# Fv substitutions at the interface with an HTH cro/C1-type domain-containing protein

The target is an HTH cro/C1-type domain-containing protein from Pseudomonadota.

Target sequence: MSEHKATRNKDRCPSHPGAVIADILDDIDISKTEIASRLDLSRQHLYDLLAGRKPLSPQAAVKVAKALGGSPESWLRMQAAYDAWHATREVDVSHIRPIKAA

Starting Fv, with VH and VL each numbered sequentially: VH: QVQLQQSGPRLVRPSQTLSLTCAISGDSINKALTAWSWIRQSPSRGLEWLGRTFPKFVGVNDYAVSVKSRITVNPDTSRNQFTLQLNSVTPEDTALYYCARSRFLFKEGSGYYFDYWGQGTLVTVSS VL: QSALTQPASVSGSPGQSITISCTGTSSDVERLNYINWYQQHPDKAPKVLLYEVSKRPSGVSSRFSGSKSGNTASLTISGLQAEDQADYHCSSSGLFDPPVFGGGTKLTVL

Predicted complex (target, then binder):
């Protein structure tokens, strides 16, 4: 028996939605100050989001979907994947046991 | 002029890994707002999208549910190409395989379409 | 299994207009805003005709038009010509969503 399955991409860190937003915004000739205003975000919040320092909140996801496209659900799904990848590698669960229904 | 040139074996035995390569000319694989996909076609299932890679980021829904346990799509930026690896193939994986490019245009819309396709590779899975 | 339903075949005579339907489920109404149409001649890769229901890429004839009503998108080919004989595929391709293809429609020009 010599079959090997290809390695799944589950070990790669999913991109923070801010990285995708930054890529979109690089094609738009509008200042970051104006973009922050249109998204109803402070300039600092926008920079933190684009750098992946802060999560994309549900409220921000709705604004981003309206302004840039996609759906709030798709943007939040991306944020959740990023957060889960980090949390499963950073949180110690060795002391936690399954809660069994029997 | 963008061209996608496919290569890879046309016959694969059951349980083995199907591997295909799509070489890109006239464009860079590492281009903003661009995804590179594999799509297959069979008489019984028609056109079926399998998966994609975004060389500039890692997505969430980048593989079709029907194959996500067996598929990998990887970019190779140094060779300006991307690959399909489909593990544990069965005769039901027999199909005409295409690679394709899509670009996302956010200024006027929020969808995408496949604007350039490879020539197609008929892969038969048989012992 | 396809979430987008197309008729298996359609036929028309040169000069006529024909319409090919692409029907989603009632739960997919929003995704019908992202319907694309592809034309595929024998032994060739598909070629995009329309995107986002009715938009035409550069170089596509204005004889191809698209519309949407409820959960059904339609491709209309006016002034039917022999070279229009091909398979036609609809797909839904929303941003970051996996694309879904219809089953395809074979158009015969009589």
């Amino acid at each position: 028996m010599s079959e090997h399955k290809a390695t799944r991409n589950k070990d790669r860190c999913p991109s923070h939605p801010g990285a995708v937003i930054a890529d979109i915004l690089d094609d738009i000739d509008i200042s970051k100050t104006e973009i922050a205003s249109r998204l109803d975000l402070s300039r600092q919040h926008l920079y933190d989001l684009l750098a992946g320092r802060k999560p994309l909140s549900p409220q921000a996801a709705v604004k981003v979907a309206k302004a840039l496209g996609g759906s709030p659900e798709s943007w939040l799904r991306m944020q959740a994947a990023y957060d889960a990848w980090h949390a499963t590698r950073e949180v110690d669960v060795s002391h936690i046991r399954p809660i069994k229904a029997a | 002029q963008v061209q996608l040139q496919q290569s890879g074996p046309r016959l694969v035995r059951p349980s083995q890994t199907l591997s295909l390569t799509c070489a890109i000319s006239g464009d860079s694989i590492n281009k903003a707002l661009t995804a590179w996909s594999w799509i297959r076609q069979s008489p019984s299932r028609g056109l079926e999208w399998l998966g994609r890679t975004f060389p500039k980021f890692v997505g969430v829904n980048d593989y079709a549910v029907s194959v996500k346990s067996r598929i990998t799509v990887n970019p190779d930026t140094s060779r300006n190409q991307f690959t399909l690896q489909l593990n544990s193939v069965t005769p039901e994986d027999t199909a005409l395989y295409y690679c394709a490019r899509s670009r996302f245009l956010f200024k006027e819309g929020s969808g995408y379409y496949f604007d350039y396709w490879g020539q197609g590779t008929l892969v038969t899975v048989s012992s | 299994q396809s979430a987008l339903t197309q008729p298996a075949s359609v036929s028309g005579s040169p000069g006529q207009s024909i319409t090919i339907s692409c029907t989603g489920t009632s739960s997919d109404v929003e995704r019908l805003n992202y319907i694309n149409w592809y034309q595929q001649h024998p032994d060739k890769a598909p070629k995009v005709l329309l995107y986002e229901v009715s938009k035409r890429p550069s170089g596509v004839s204005s004889r191809f038009s698209g519309s949407k009503s409820g959960n059904t998108a339609s491709l209309t080919i006016s002034g039917l010509q022999a070279e229009d004989q091909a398979d036609y595929h609809c797909s839904s391709s929303g941003l970051f969503d996996p694309p879904v293809f219809g089953g395809g429609t074979k158009l015969t020009v009589l």

All structures and binding outcomes described here are computed rather than measured.

## The VH loops around target Ser15, Asp23 and Ala67

According to the prediction, the VH A32K+S110R mutant binds the target better than the starting design. In CDR-H1, Ala32 only grazes target Asp23, whereas Lys32 rests against it and forms a salt bridge with Asp26. In CDR-H3, Arg110 keeps the contact of Ser110 with target Gly69, extends to Ala67 and Leu68, and hydrogen-bonds to the Ala67 backbone. Either longer side chain could account for the gain. Both enter the baseline, the best design so far, on which each subsequent mutant is built.

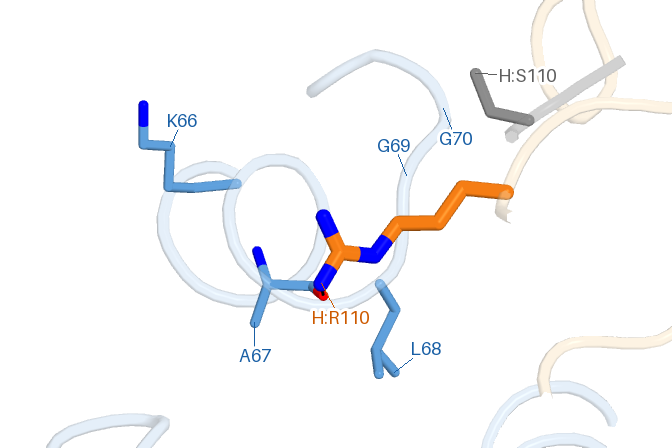
VH S110R near target Ala67, Leu68 and Gly69, with the old side chain gray, the new one orange and target residues blue. In every panel, a dashed line is a polar contact in that particular model; some don't hold up in repeat predictions, and the text doesn't count them.

Mutant VH F57Y behaves in the model as a greatly improved binder. Phe57 in CDR-H2 lies against target Ser15, Ala19, Val20 and Asp23. Tyr57 retains the Val20 and Asp23 contacts and adds a hydrogen bond to Asp23, while the pose shifts and VH Lys32 gains a salt bridge with target Asp27. A ring bearing a hydroxyl plausibly suits this pairing of a nonpolar residue and a carboxylate. The substitution joins the baseline.

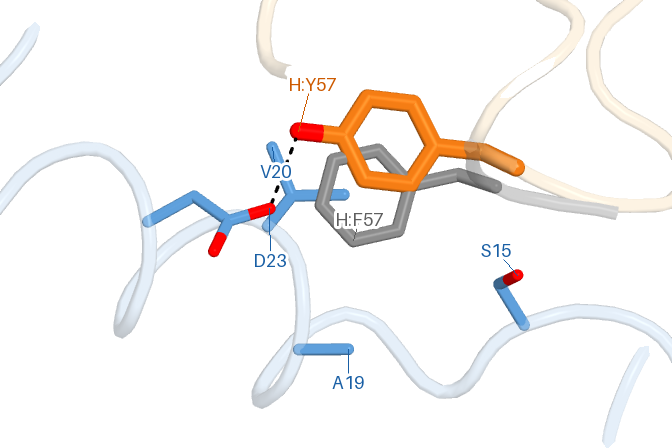
VH F57Y beside target Ser15, Ala19, Val20 and Asp23.

When VH Y57N is modeled, the complex is destabilized relative to the baseline. Asn57 leaves target Val20 and Asp23 for the Arg12 to Ser15 loop, where it forms hydrogen bonds. The shifted pose adds contacts elsewhere, but VH Lys32 loses its bridge to target Asp27 and VH Val58 loses some packing. The new bonds apparently cannot compensate, and Tyr57 stays.

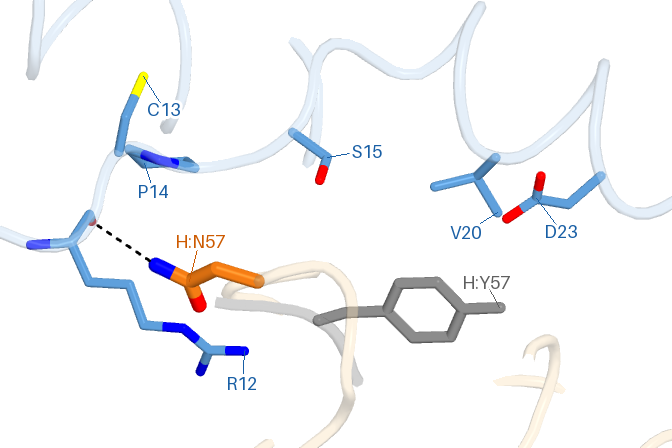
VH Y57N with target Arg12 to Ser15, Val20 and Asp23.

The VH V58R mutant is predicted to bind worse than the baseline. Val58 in CDR-H2 nestles against target Arg12, Cys13 and Pro14. Arg58 preserves the backbone hydrogen bonds to target Ser15 but gives up that packing, which suggests that a compact nonpolar side chain fits this loop better than a long, charged one. Val58 is retained.

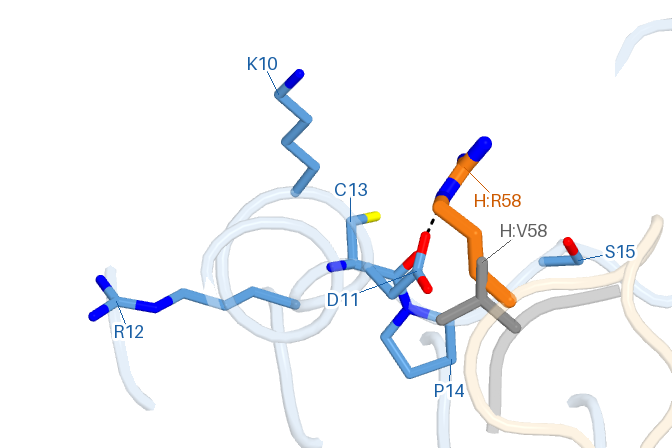
VH V58R along the target segment from Lys10 to Ser15.

Mutant VH F106R behaves computationally as a binder roughly equivalent to the baseline. Phe106 in CDR-H3 contacts target Ile24, Ile28 and Leu68. Arg106 still reaches both isoleucines and trades the Leu68 contact for a hydrogen bond to the target Ala67 backbone. The loss and gain may cancel, and the substitution is not carried forward.

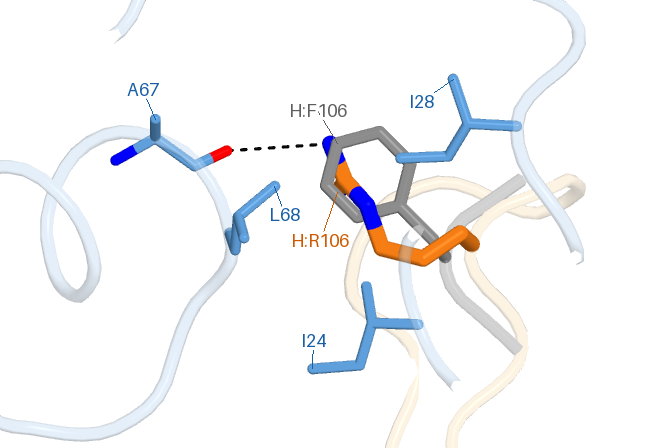
VH F106R among target Ile24, Ile28, Ala67 and Leu68.

When VH K32A is modeled, the stability of the complex is essentially unaffected. The restored alanine touches target Asp23 but cannot form the lysine's salt bridge with Asp27, so that bridge seems to add little here. This hints that VH Arg110 mattered more in the first mutant, although VH Tyr57 has since altered the pose. The baseline keeps Lys32.

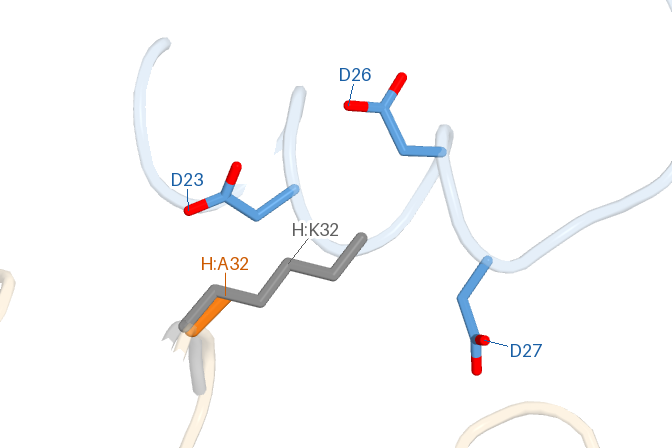
VH K32A facing target Asp23, Asp26 and Asp27.

## The surface around target Met78 and Gly70

According to the prediction, the VH V60Y mutant binds better than the baseline. Val60 in CDR-H2 contacts only target Met78. Tyr60 keeps that contact, reaches across to Ser15 and Val20, and hydrogen-bonds to the Ser15 backbone. The larger ring probably fills space that valine leaves open while offering a polar group to the target loop. Tyr60 becomes part of the baseline.

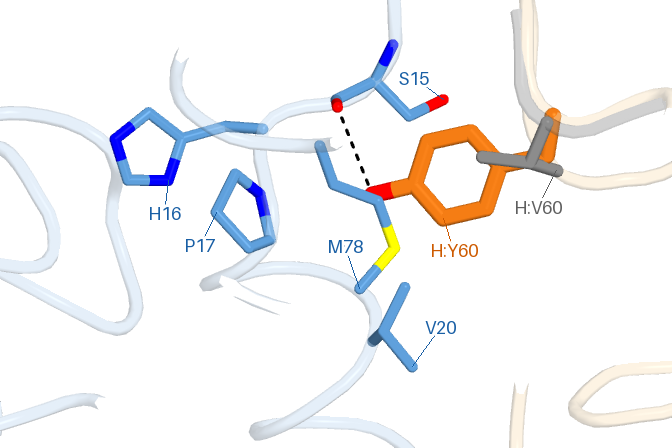
VH V60Y with target Ser15, Val20 and Met78.

Mutant VL F96P behaves in the model as a compromised binder. Phe96 in CDR-L3 sits against target Val20, Trp75 and Met78, whereas Pro96 contacts Ser74, Trp75 and Met78. Its VL neighbors gain hydrogen bonds to the target backbone at Gly70 and Ser71, but these appear not to replace an aromatic ring that reaches Val20. Phe96 remains.

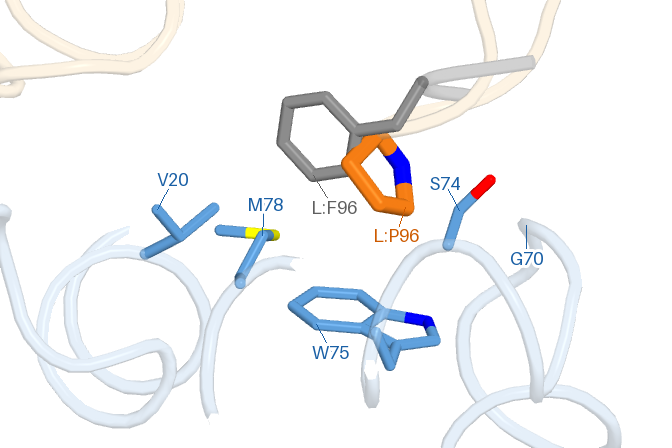
VL F96P beside target Val20, Ser74, Trp75 and Met78.

Modeling VL D97S leaves the complex about as stable as the baseline. Asp97 in CDR-L3 hydrogen-bonds to target Ser71, while Ser97 makes no lasting contact. The bond seems dispensable, perhaps because water satisfies these polar groups equally well. The substitution is not adopted.

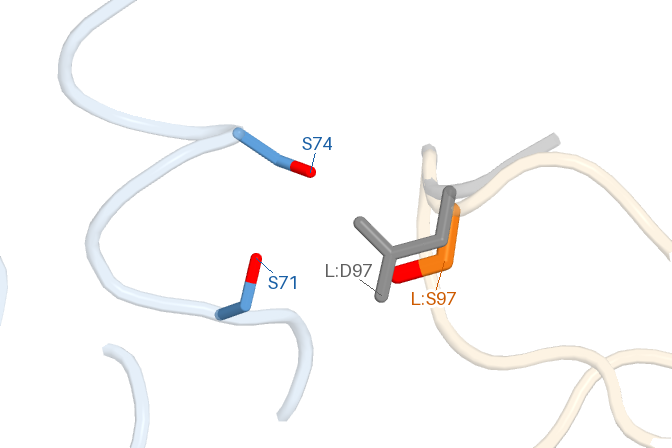
VL D97S near target Ser71 and Ser74.

The VH Y60D+F106P mutant is predicted to bind worse than the baseline. The pose shifts, and Asp60 touches target Arg8 in place of the tyrosine's partners Ser15, Val20 and Met78. Pro106 keeps target Ile24 and Ile28 but exchanges Leu68 for Asp27. Removing either aromatic ring could be costly, and this mutant does not separate their effects. Neither substitution is kept.

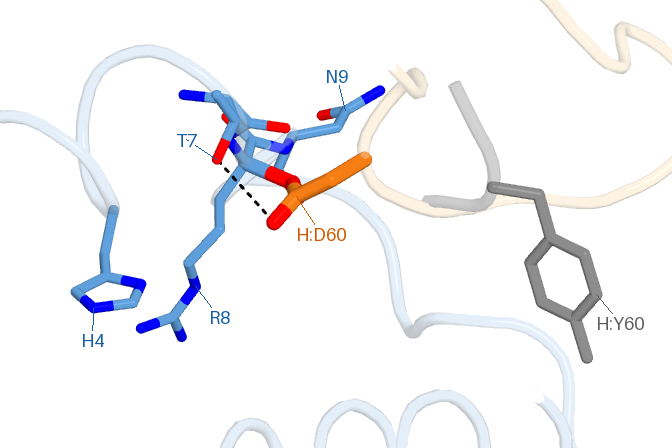
VH Y60D near target His4, Thr7, Arg8 and Asn9, with the old binder laid onto the new pose.

Mutant VL Y34Q behaves computationally much like the baseline. Tyr34 in CDR-L1 only brushes target Gly69 and Gly70, and Gln34 has no persistent contact, so there is probably little to lose at this edge of the interface. The baseline is unchanged.

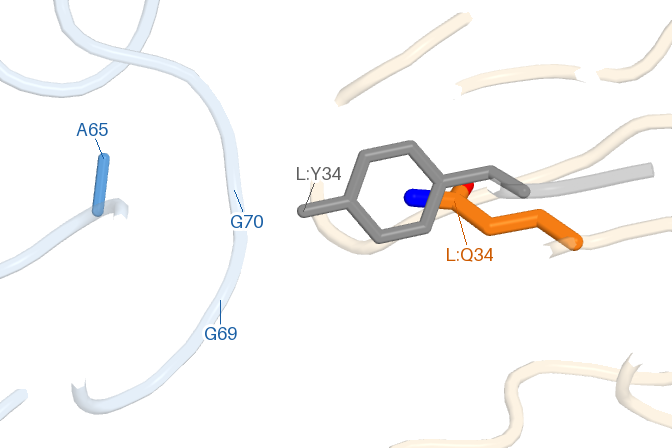
VL Y34Q near target Ala65, Gly69 and Gly70.

## CDR-H1 and CDR-H2 along target Ser15 to Asp27

When VH K32Y is modeled, the complex is destabilized. Tyr32 still lies against target Asp23 but lacks the lysine's salt bridges with Asp26 and Asp27, and VH Phe104 and Phe106 both lose contact with target Ile24. Because alanine is tolerated here in an earlier baseline, disturbance of nearby packing by the bulky ring is a likelier cause than loss of charge alone. Lys32 stays.

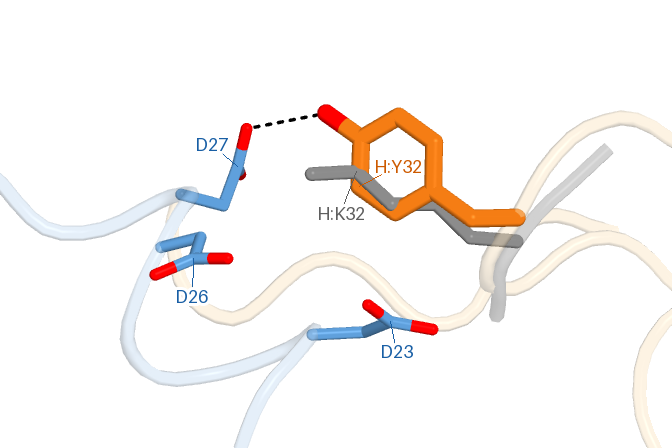
VH K32Y facing target Asp23, Asp26 and Asp27.

According to the prediction, the VH Y57V mutant binds far worse than the baseline. Val57 touches target Val20 but neither contacts nor hydrogen-bonds to Asp23. As the pose shifts, VH Lys56 loses its salt bridge with target Asp23, VH Val58 its contact with Cys13, and VH Tyr60 its hydrogen bond to Ser15. Tyr57 thus appears to position much of CDR-H2, and it is retained.

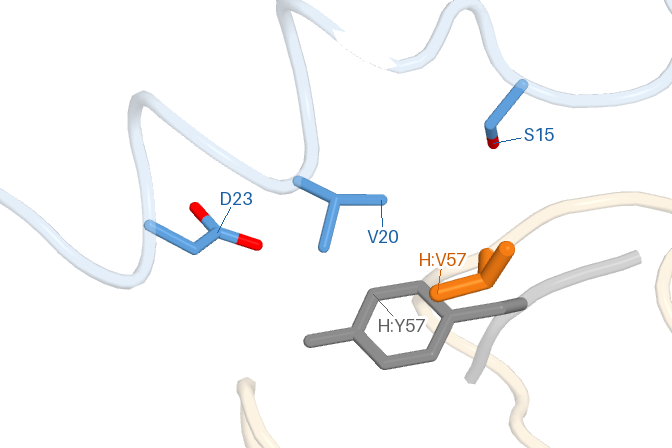
VH Y57V beside target Ser15, Val20 and Asp23.

Mutant VH Y60G behaves in the model as a weaker binder than the baseline. Without a side chain, Gly60 loses the hydrogen bond to target Ser15 and the packing against Ser15, Val20 and Met78, and the pose moves. This agrees with the valine comparison in suggesting that the position needs the reach of tyrosine. Tyr60 remains.

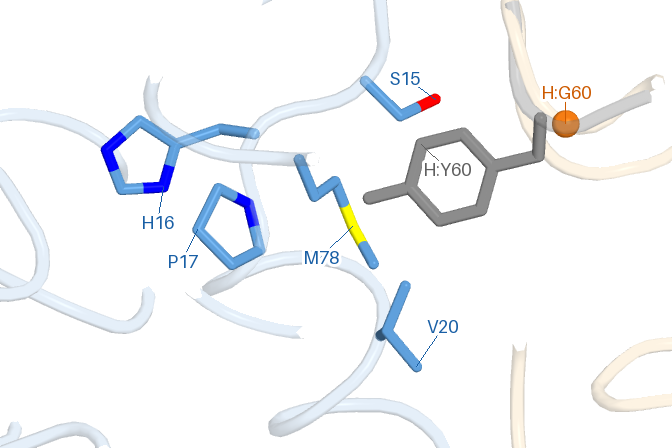
VH Y60G with target Ser15, Val20 and Met78.

When VH Y57R is modeled, the complex is strongly destabilized. Arg57 replaces the tyrosine's hydrogen bond to target Asp23 with a salt bridge and contacts Ser15, Ala19 and Val20, so its own contacts do not explain the loss. The shifted pose may: VH Lys32 and Lys56 lose their bridges to target Asp27 and Asp23, respectively, and VH Arg52 approaches the like-charged target Arg77, although VH Asp62 gains a bridge to that residue. The baseline keeps Tyr57.

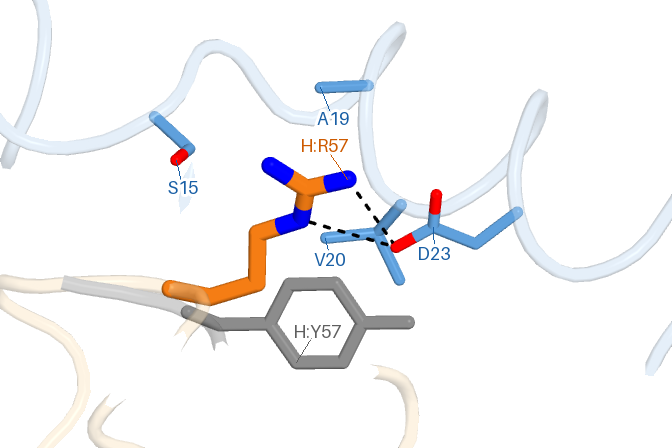
VH Y57R beside target Ser15, Ala19, Val20 and Asp23.

## The interface as a whole

The best design carries VH A32K+F57Y+V60Y+S110R with VL unchanged. It is predicted to bind far better than the start, and its interface is modeled with confidence.

Final sequence: VH: QVQLQQSGPRLVRPSQTLSLTCAISGDSINKKLTAWSWIRQSPSRGLEWLGRTFPKYVGYNDYAVSVKSRITVNPDTSRNQFTLQLNSVTPEDTALYYCARSRFLFKEGRGYYFDYWGQGTLVTVSS VL: QSALTQPASVSGSPGQSITISCTGTSSDVERLNYINWYQQHPDKAPKVLLYEVSKRPSGVSSRFSGSKSGNTASLTISGLQAEDQADYHCSSSGLFDPPVFGGGTKLTVL

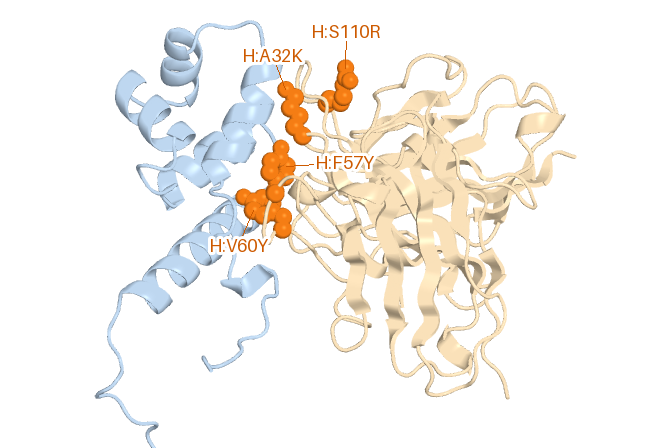
The final complex, with the target pale blue, the binder pale orange and side chains that differ from the start as orange spheres.

The predictions favor an interface carried by CDR-H2 and CDR-L3, with aromatic rings gathered around target Val20. Tyrosine at VH 57 matters most, combining packing with a hydrogen bond to target Asp23; phenylalanine, asparagine, valine and arginine all fall short. Also favored are tyrosine at VH 60 to span target Ser15 and Met78, compact valine at VH 58 against the target loop, and phenylalanine at VL 96 against target Val20, Trp75 and Met78.

Other positions are more permissive in the models. VH 106 accepts phenylalanine or arginine against the target isoleucines, VH 32 accepts lysine or alanine, and VL 34 and VL 97 tolerate the neutral polar residues tried. Arginine at VH 110 belongs to a favorable pair, but it is not tested alone and is not among the final interface contacts. The predictions argue against a bulky ring at VH 32, arginine at VH 58, and removing the rings at VH 57, VH 60 or VL 96, even where the replacement brings new polar contacts.